# An antibody Fv against Immunity protein 51

The target was Immunity protein 51 from Actinomycetes, or possibly one domain of it. Its site was a largely acidic surface of strands, loops and a short stretch of helix.

Target sequence: MDGVEVAEIAPGEYSLSLAAGTTDVDDVISELGHEPNGYFWEGIVELLVRSEAPTLEGRFSSDPEAGAFYATSTDRNALDDLAVLLHAVAADGHRLRRLVKFAEANGFEFDD

Starting heavy and light variable domains: VH: EVQLQQSGAELVKPGASVKLSCTASGFTSNNYDVHWVKQRPEKGLEWIGRIYPSNGKTKYDPKFQDKATITADTSSNTAYLQLSSLTSEDTAVYYCAGVSSKPLDYWGQGTTLTVSS VL: DIQMTQSPASLSASVGETVTITCRASGNFLNHLAWYQQKQGKSPQLLVYNAEILKDGVPSRFSGSGSGTQYSLKINSLQPEDFGSYYCQHDSFPYTTFGGGTKLEIK

Co-folded model of the target and the binder:
């Protein structure tokens, strides 16, 4: 599985993408009652920044869609760091379940 | 089968506003974005913007940010495109298109807008 | 911002010929590129997505290729029903953009 990519989309501007339906955890997301779309993954990104990677706060912009999650930045390192986190979550259903339970415990609502 | 049914042709005067509609049916879930696309006579396709009806989030091409407003009513499965301060440059066919897993996979039939004095 | 340059703008070809339409982007779009066909008086229809994947029901004489900043749509053994306009579309960040279009006319 590899659904998370970072690329230079214009000089000095970078994009991270994660297409829906490309992760090992899609079935787990559905089992938890969520839609495995870009809006769900935006929520996961927000949770990761709050709980695991606060140094990423403010260093990228999100642009979710029904079919994919996108983030952009002029800071390639921020997107590379985010990509590592997203790849790890997208490959680990147990970690995903813990994040969703954390979200529930803290009143976080996904936009999926 | 997914269908997008658009409202009928409009003839309006410069300076007015108009609101076009696009009603979706046949989607198996609410997980779809609705896009709006403009096509002027003998011109290509121009992307205006999109909305995710389930949460109301929108995105616009900067060229249309002061011209277009996209909204949706989930109770009627209808998305809307409002165009303001109409000029002859707004005369075009406007398409809605639905996106779930493939880009612009489902298209409405188009609505012809004519702006004329 | 992101620019899509589609070429040629128009093309005349005979039935049975092979034609290629090119779409060039100002940045790398990670294969987030689609091709559409629009016959006169009709809505556009999706042919190819993710640069090279044919939508179900599209004849195999159509093929997409490319990566990075340059993409192509190839039509082998052109048929009379293939004339019309063709558009590429980049549906990734920052904004969705169509190419300028290619009008394909049968000689």
């Amino acid at each position: 599985m590899d659904g998370v990519e970072v690329a230079e989309i214009a000089p000095g501007e970078y994009s991270l993408s994660l297409a829906a339906g490309t992760t090992d955890v899609d079935d787990v997301i559905s089992e938890l009652g969520h839609e495995p779309n870009g809006y769900f993954w935006e929520g996961i990104v927000e949770l990761l920044v709050r709980s695991e990677a606060p140094t990423l706060e403010g260093r990228f912009s999100s642009d979710p869609e029904a079919g994919a999650f996108y983030a952009t930045s002029t800071d390639r390192n921020a997107l590379d760091d985010l990509a590592v986190l997203l790849h790890a979550v997208a490959a680990d259903g147990h970690r995903l379940r813990r994040l969703v339970k954390f979200a529930e415990a803290n009143g976080f609502e996904f936009d999926d | 089968e997914v269908q997008l049914q658009q409202s009928g042709a409009e003839l309006v005067k410069p300076g007015a506003s108009v609101k076009l509609s696009c009603t979706a049916s046949g989607f198996t879930s609410n997980n779809y974005d609705v896009h709006w696309v403009k096509q002027r006579p003998e011109k290509g396709l121009e992307w205006i913007g999109r909305i995710y009806p389930s949460n109301g989030k929108t995105k616009y091409d900067p060229k249309f940010q002061d011209k277009a407003t996209i909204t949706a009513d989930t109770s009627s499965n209808t998305a809307y495109l409002q165009l303001s301060s109409l000029t002859s440059e707004d005369t075009a066919v406007y398409y809605c298109a639905g996106v779930s897993s493939k880009p612009l996979d489902y298209w409405g039939q188009g609505t012809t807008l004519t702006v004329s004095s | 911002d992101i620019q899509m340059t589609q070429s040629p703008a128009s093309l005349s070809a005979s039935v049975g010929e092979t034609v290629t339409i090119t779409c060039r982007a100002s940045g790398n779009f990670l294969n987030h590129l689609a091709w559409y066909q629009q016959k006169q008086g009709k809505s556009p229809q999706l042919l190819v997505y993710n640069a090279e994947i044919l939508k179900d029901g599209v004849p195999s004489r159509f093929s997409g290729s490319g990566s990075g900043t340059q993409y192509s749509l190839k039509i082998n053994s052109l048929q009379p029903e293939d004339f019309g306009s063709y558009y590429c579309q980049h549906d990734s960040f920052p904004y969705t953009t169509f190419g300028g279009g290619t009008k394909l006319e049968i000689k």

Numbering is sequential along each chain, and antibody residues are marked heavy or light. Every structure and outcome here was computed by a predictive model, with nothing measured in the lab. Each trial was built on and compared with the best design so far, the baseline, and swaps were carried forward only where stated.

## The light chain against the target's strands

Trial 1 was light D91I, at an aspartate that only grazed target E65 and Y70. Predicted affinity was essentially unchanged. Isoleucine made equally marginal contact, so removing a negative charge near E65 seemed insufficient by itself.

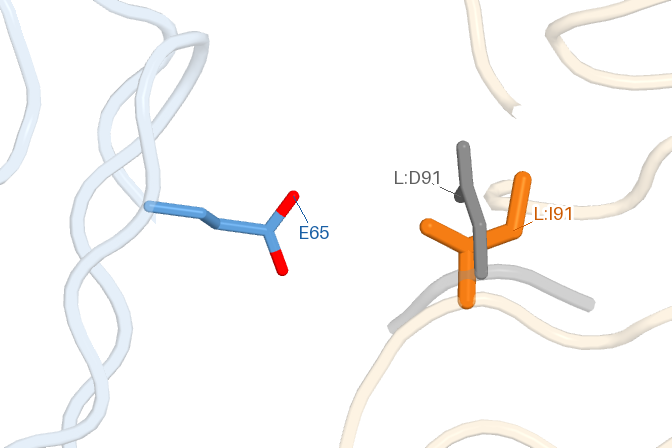
Light D91I near target E65, with the old side chain gray, the new one orange and the target's residues blue. Each close-up shows one of several predicted models, with close polar atoms joined by dashes; only those that persist from model to model count as bonds in the text.

Trial 2, light L30H, replaced a leucine resting on target E5 and A7. The two designs came out about level in the prediction. Histidine also reached target V6, S15, L16 and S17, hydrogen bonding to both serines. Those bonds may only have repaid the cost of shedding water from polar groups.

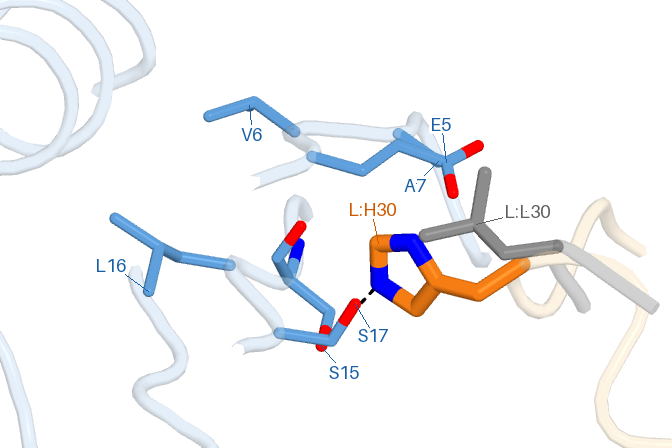
Light L30H with target E5, V6, A7, S15, L16 and S17.

In trial 3, light F93G removed a ring that lay against target I9, D63 and T72. The calculation favored it, and it became the baseline. Glycine made little contact and heavy R50 lost its salt bridge to target D63, but light I2 now met target I9 and the light D1 backbone bonded to target E13. The ring had probably kept the light chain from settling against the strands.

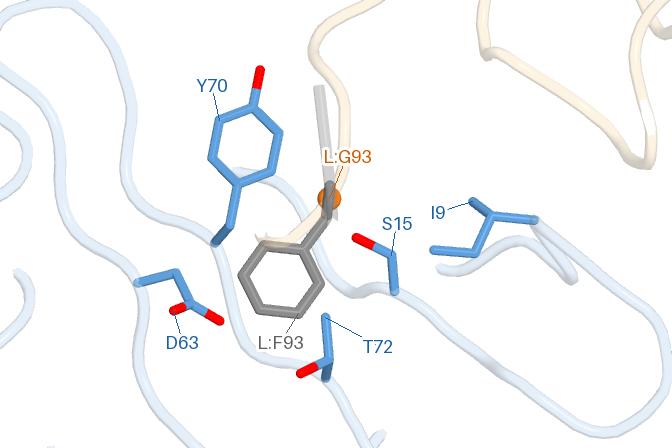
Light F93G with target I9, S15, D63, Y70 and T72.

## The first and second heavy-chain loops

Trial 4, heavy N31I, changed an asparagine that hydrogen bonded to target E35 and N37. Predicted affinity decreased sharply. Isoleucine found no stable partner, and some light-chain contacts went too. This polar target loop apparently needed hydrogen bonds that a hydrocarbon side chain could not supply.

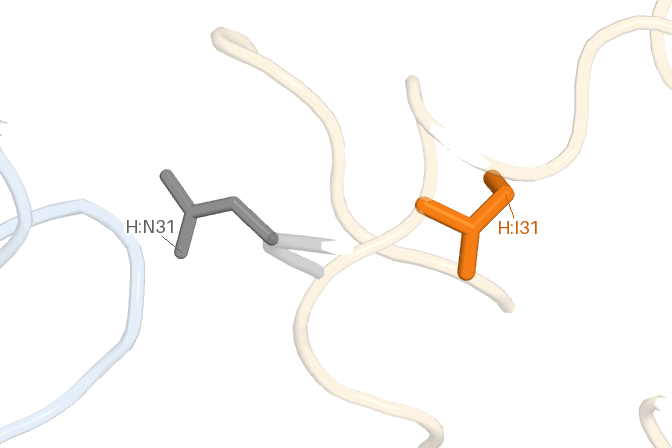
Heavy N31I, with the old binder laid onto the new pose and no target residue close enough to draw.

Trial 5 was heavy Y52R. The tyrosine lay against target Y39 and D112 and hydrogen bonded to target N37 and the D112 backbone. The variant was far inferior by the score. Arginine kept the Y39 contact and formed a salt bridge with target D111, but the pose shifted and heavy N31 lost both its partners. A flexible cation seemed a poor substitute for a rigid ring with a well-placed hydroxyl.

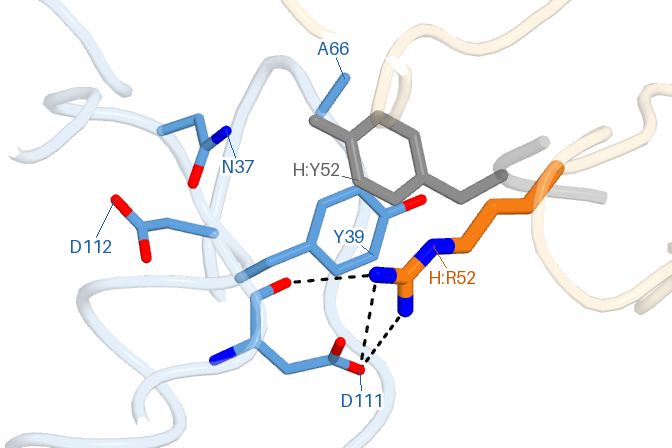
Heavy Y52R with target N37, Y39, A66, D111 and D112.

## The CDR3 loops and light CDR1

Trial 6, light G93E, put a side chain where glycine had skimmed target I9, S15 and T72. It came out behind in the prediction. Glutamate pressed on target D63, Y70 and T72, with its charge close to both D63 and E65, and the light D1 bond to target E13 disappeared. Renewed bulk and charge repulsion could both have contributed.

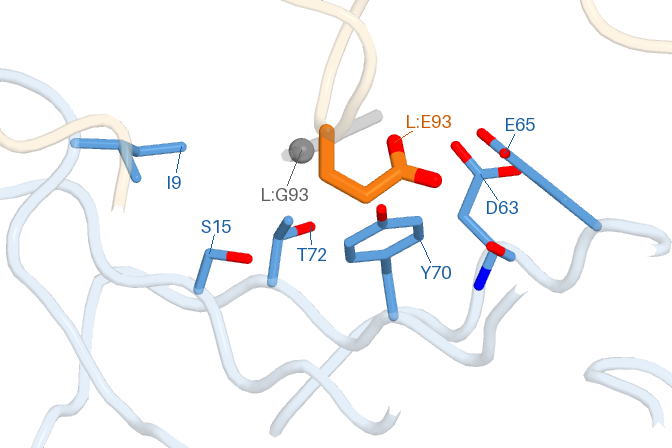
Light G93E with target I9, S15, D63, E65, Y70 and T72.

Trial 7, heavy K102T, altered a CDR-H3 lysine with no lasting target contact. It was predicted to strengthen binding and joined the baseline. Threonine made no lasting contact either. Light F29 gained a contact with target I9 while light D91 and P94 lost theirs with target Y70 and T72, which does not explain the result.

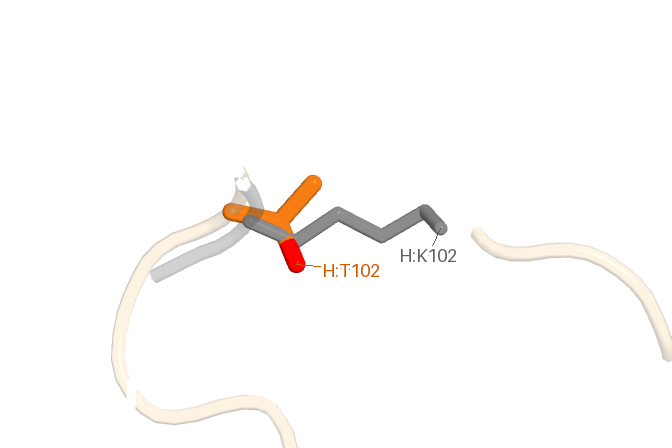
Heavy K102T, with no target residue close enough to draw.

Trial 8 combined light N28F and light Y95Q. The asparagine touched target A7 and made a backbone-to-backbone hydrogen bond with target E8, while the tyrosine just reached target D63. The calculation strongly disfavored the pair. Light F28 lay on target I9 without the backbone bond, and light Q95 had no stable partner. Disturbed pairing with the strand was a plausible cause, but neither swap was tried alone.

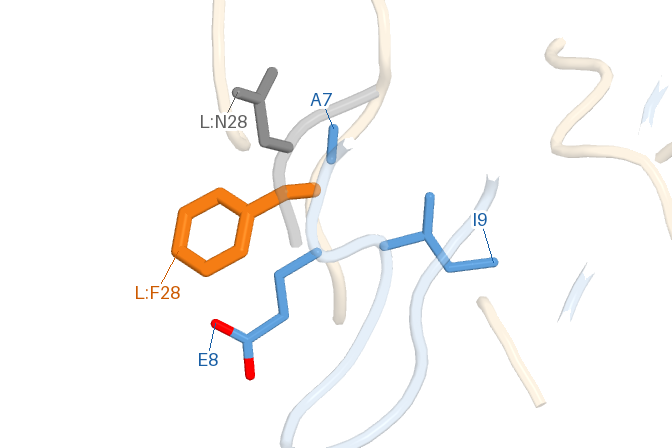
Light N28F with target A7, E8 and I9.

Trial 9, heavy S101G, trimmed a serine that had no persistent contact with the target. The calculation was largely indifferent. Glycine made none either, suggesting that the hydroxyl had been doing little.

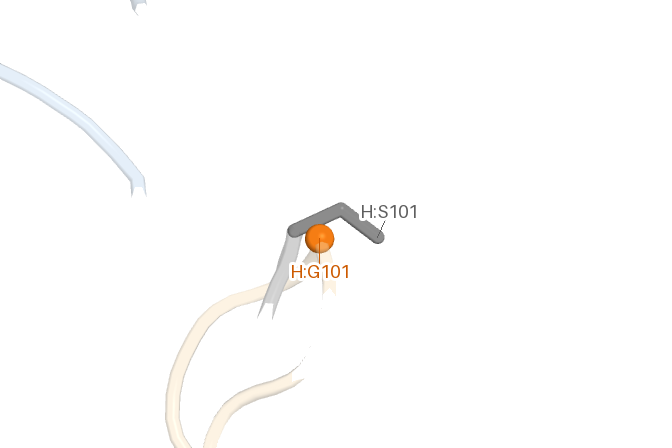
Heavy S101G, with no target residue near enough to show.

Trial 10 paired heavy V99L with light D91H. The valine grazed target A66, and the aspartate sat near the like charge of target E65. Predicted affinity increased, and both swaps entered the baseline. Leucine still only grazed A66, whereas histidine hydrogen bonded to E65 and lay against target Y70. Heavy S101 also gained a bond to E65, and heavy N31 one to the A66 backbone. Since isoleucine at light 91 had made little difference, a hydrogen-bond donor may have mattered more than losing the charge, although the leucine's share could not be separated.

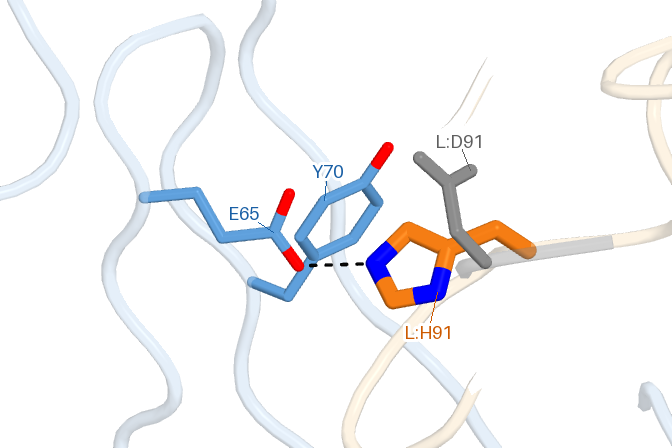
Light D91H with target E65 and Y70.

Trial 11 was light H32L, at a histidine in faint contact with target E5, S17 and Y70. It was inferior by the score. Leucine settled on Y70, but light G27 lost its backbone bond to target I9 and light L30 left target E5. The histidine may have helped position the loop along the strand.

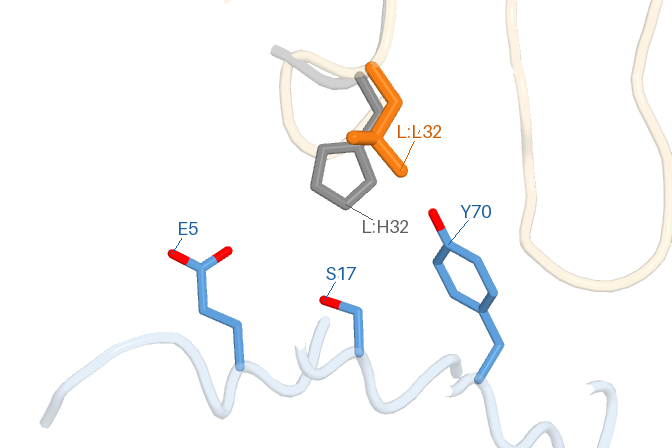
Light H32L with target E5, S17 and Y70.

## The heavy chain around target Y39 and D111

Trial 12, heavy N55D, replaced an asparagine that touched target D111 and hydrogen bonded to its backbone. The swap was predicted to weaken binding. Aspartate stayed against D111 without the bond, and heavy K57 lost contact with target Y39. Exchanging an amide for a carboxylate beside another carboxylate probably introduced repulsion.

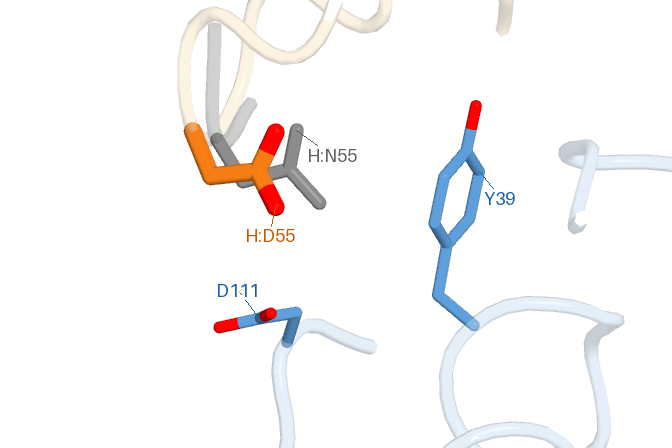
Heavy N55D with target Y39 and D111.

Trial 13 repeated heavy Y52R on the current baseline, where the tyrosine touched target A66 as well as N37, Y39 and D112. It fell far behind in the prediction. Arginine again paired with target D111, the pose again moved, and heavy N31 lost contacts with target E35, N37 and A66. The tyrosine appeared to hold the neighboring loop in register.

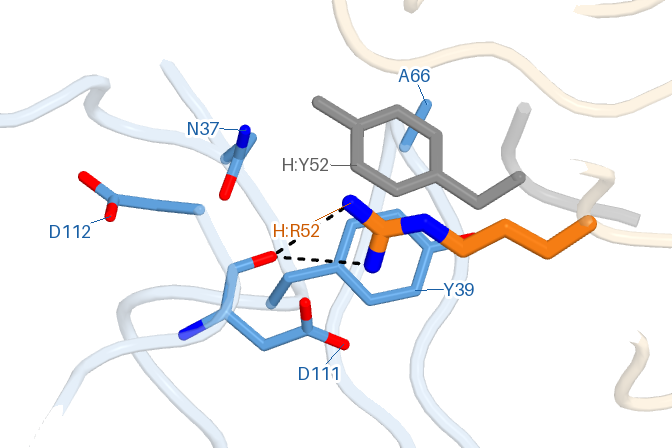
Heavy Y52R with target N37, Y39, A66, D111 and D112.

Trial 14 brought together heavy D33E and light L30I. The aspartate hydrogen bonded to target Y39 and the A66 backbone, and the leucine rested on target E5 and A7. The pair was disfavored by the calculation. Glutamate kept the A66 bond, lost the Y39 bond and pressed against the like-charged target E65. Isoleucine retained only A7, and light G27 lost its bond to target I9. The longer acid may have fitted poorly, but either swap could have been responsible.

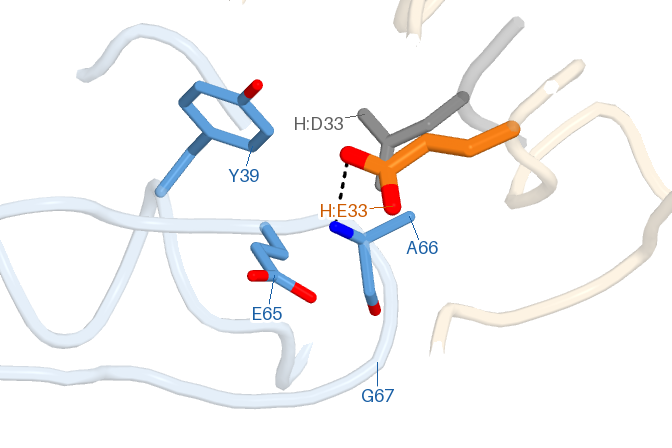
Heavy D33E with target Y39, E65, A66 and G67.

Trial 15 made heavy D33I and heavy Y52K together. Both original residues contacted target Y39 and A66, and the tyrosine also bonded to target N37 and D112. Predicted affinity dropped steeply. The model could not place this variant reliably, so its contacts could not be read. Losing two neighboring sources of hydrogen bonds was a likely cause, with their shares unknown.

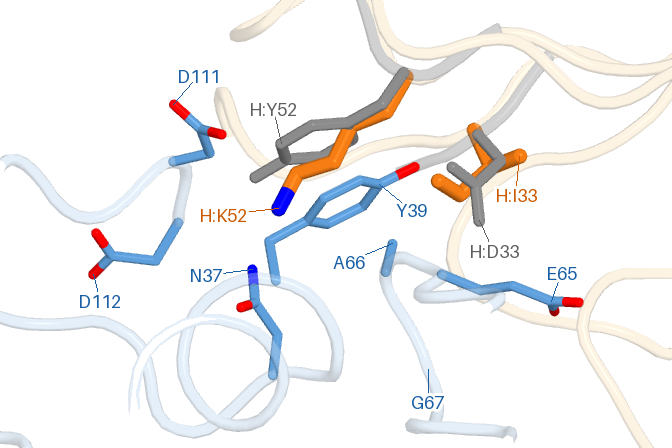
Heavy Y52K and D33I, laid onto the earlier design's pose, with target N37, Y39, E65, A66, G67, D111 and D112.

## Across CDR-H3, CDR-L3 and CDR-H2

Trial 16, heavy S101T, changed a serine that by now hydrogen bonded to target E65. The variant was about equal by the score. Threonine made no lasting contact, so that bond seemed dispensable.

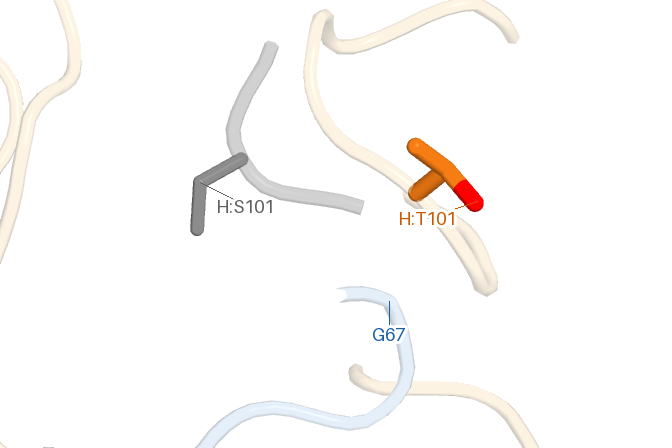
Heavy S101T near target G67, with the old binder laid onto the new pose.

Trial 17 was light G93Y, where glycine lightly brushed target I9, Y70 and T72. It was predicted to weaken binding greatly. Tyrosine lay on target I9 and S15, and heavy R50 regained its salt bridge to target D63, but the light D1 bond to target E13 was lost. Like phenylalanine and glutamate, tyrosine probably took up room needed for a close approach.

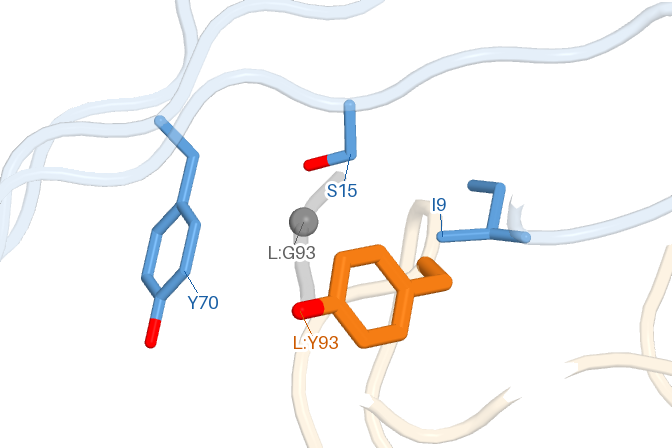
Light G93Y with target I9, S15 and Y70.

Trial 18, heavy Y52S, shortened the tyrosine spanning target N37, Y39, A66 and D112. The calculation disfavored it heavily. Serine kept only the Y39 contact, and heavy N31 lost target E35 and A66. A hydroxyl without the ring apparently could not cover the distance.

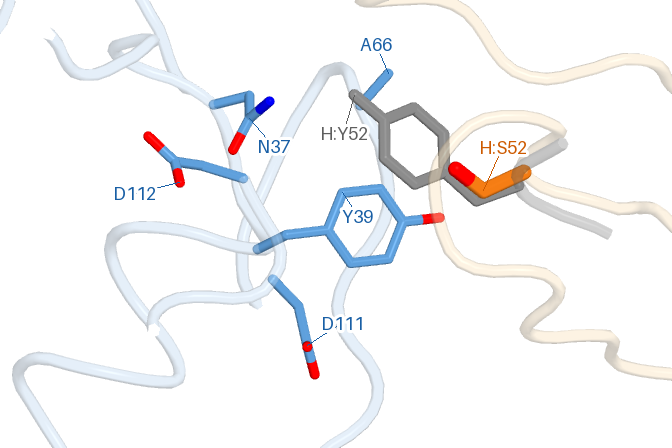
Heavy Y52S with target N37, Y39, A66, D111 and D112.

## The whole interface

The best design came from trial 10 and carried heavy V99L and K102T with light D91H and F93G. It was far superior to the start by the score, and its interface was predicted with confidence.

Final sequences: VH: EVQLQQSGAELVKPGASVKLSCTASGFTSNNYDVHWVKQRPEKGLEWIGRIYPSNGKTKYDPKFQDKATITADTSSNTAYLQLSSLTSEDTAVYYCAGLSSTPLDYWGQGTTLTVSS VL: DIQMTQSPASLSASVGETVTITCRASGNFLNHLAWYQQKQGKSPQLLVYNAEILKDGVPSRFSGSGSGTQYSLKINSLQPEDFGSYYCQHHSGPYTTFGGGTKLEIK

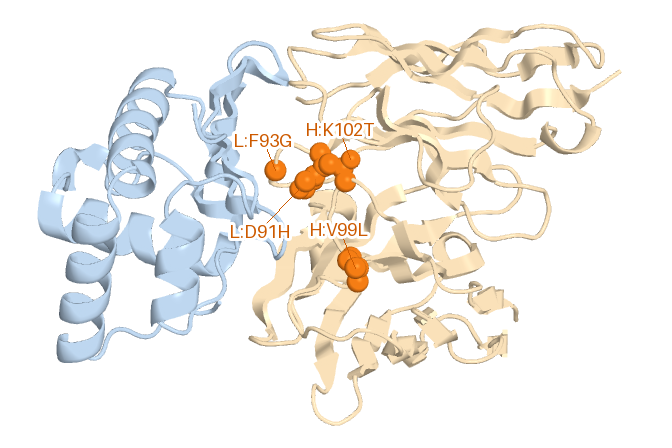
The final complex, with the target pale blue, the binder pale orange and the side chains that differ from the start as orange spheres.

On the heavy chain, the predictions favored a precise polar network: tyrosine at 52 across target N37, Y39, A66 and D112, asparagine at 31 beside target E35 and N37, and a neutral amide at 55 against target D111. Aspartate at 33 bonded to target Y39 and A66, though it was never changed alone. Heavy R50, K57 and K59 supplied salt bridges to the target's acids but went untested. Heavy 101 tolerated the small residues tried, and threonine was preferred to lysine at 102 for unclear reasons.

On the light chain, they favored glycine at 93, histidine over leucine at 32, and backbone bonds from 27 and 28 to target I9 and E8. Histidine at 91, facing target E65 and Y70, was favored together with heavy L99.

They disfavored bulk at light 93, new acids beside target D63, E65 or D111, a hydrophobe at heavy 31, and every replacement tried for heavy Y52, even one that added a salt bridge.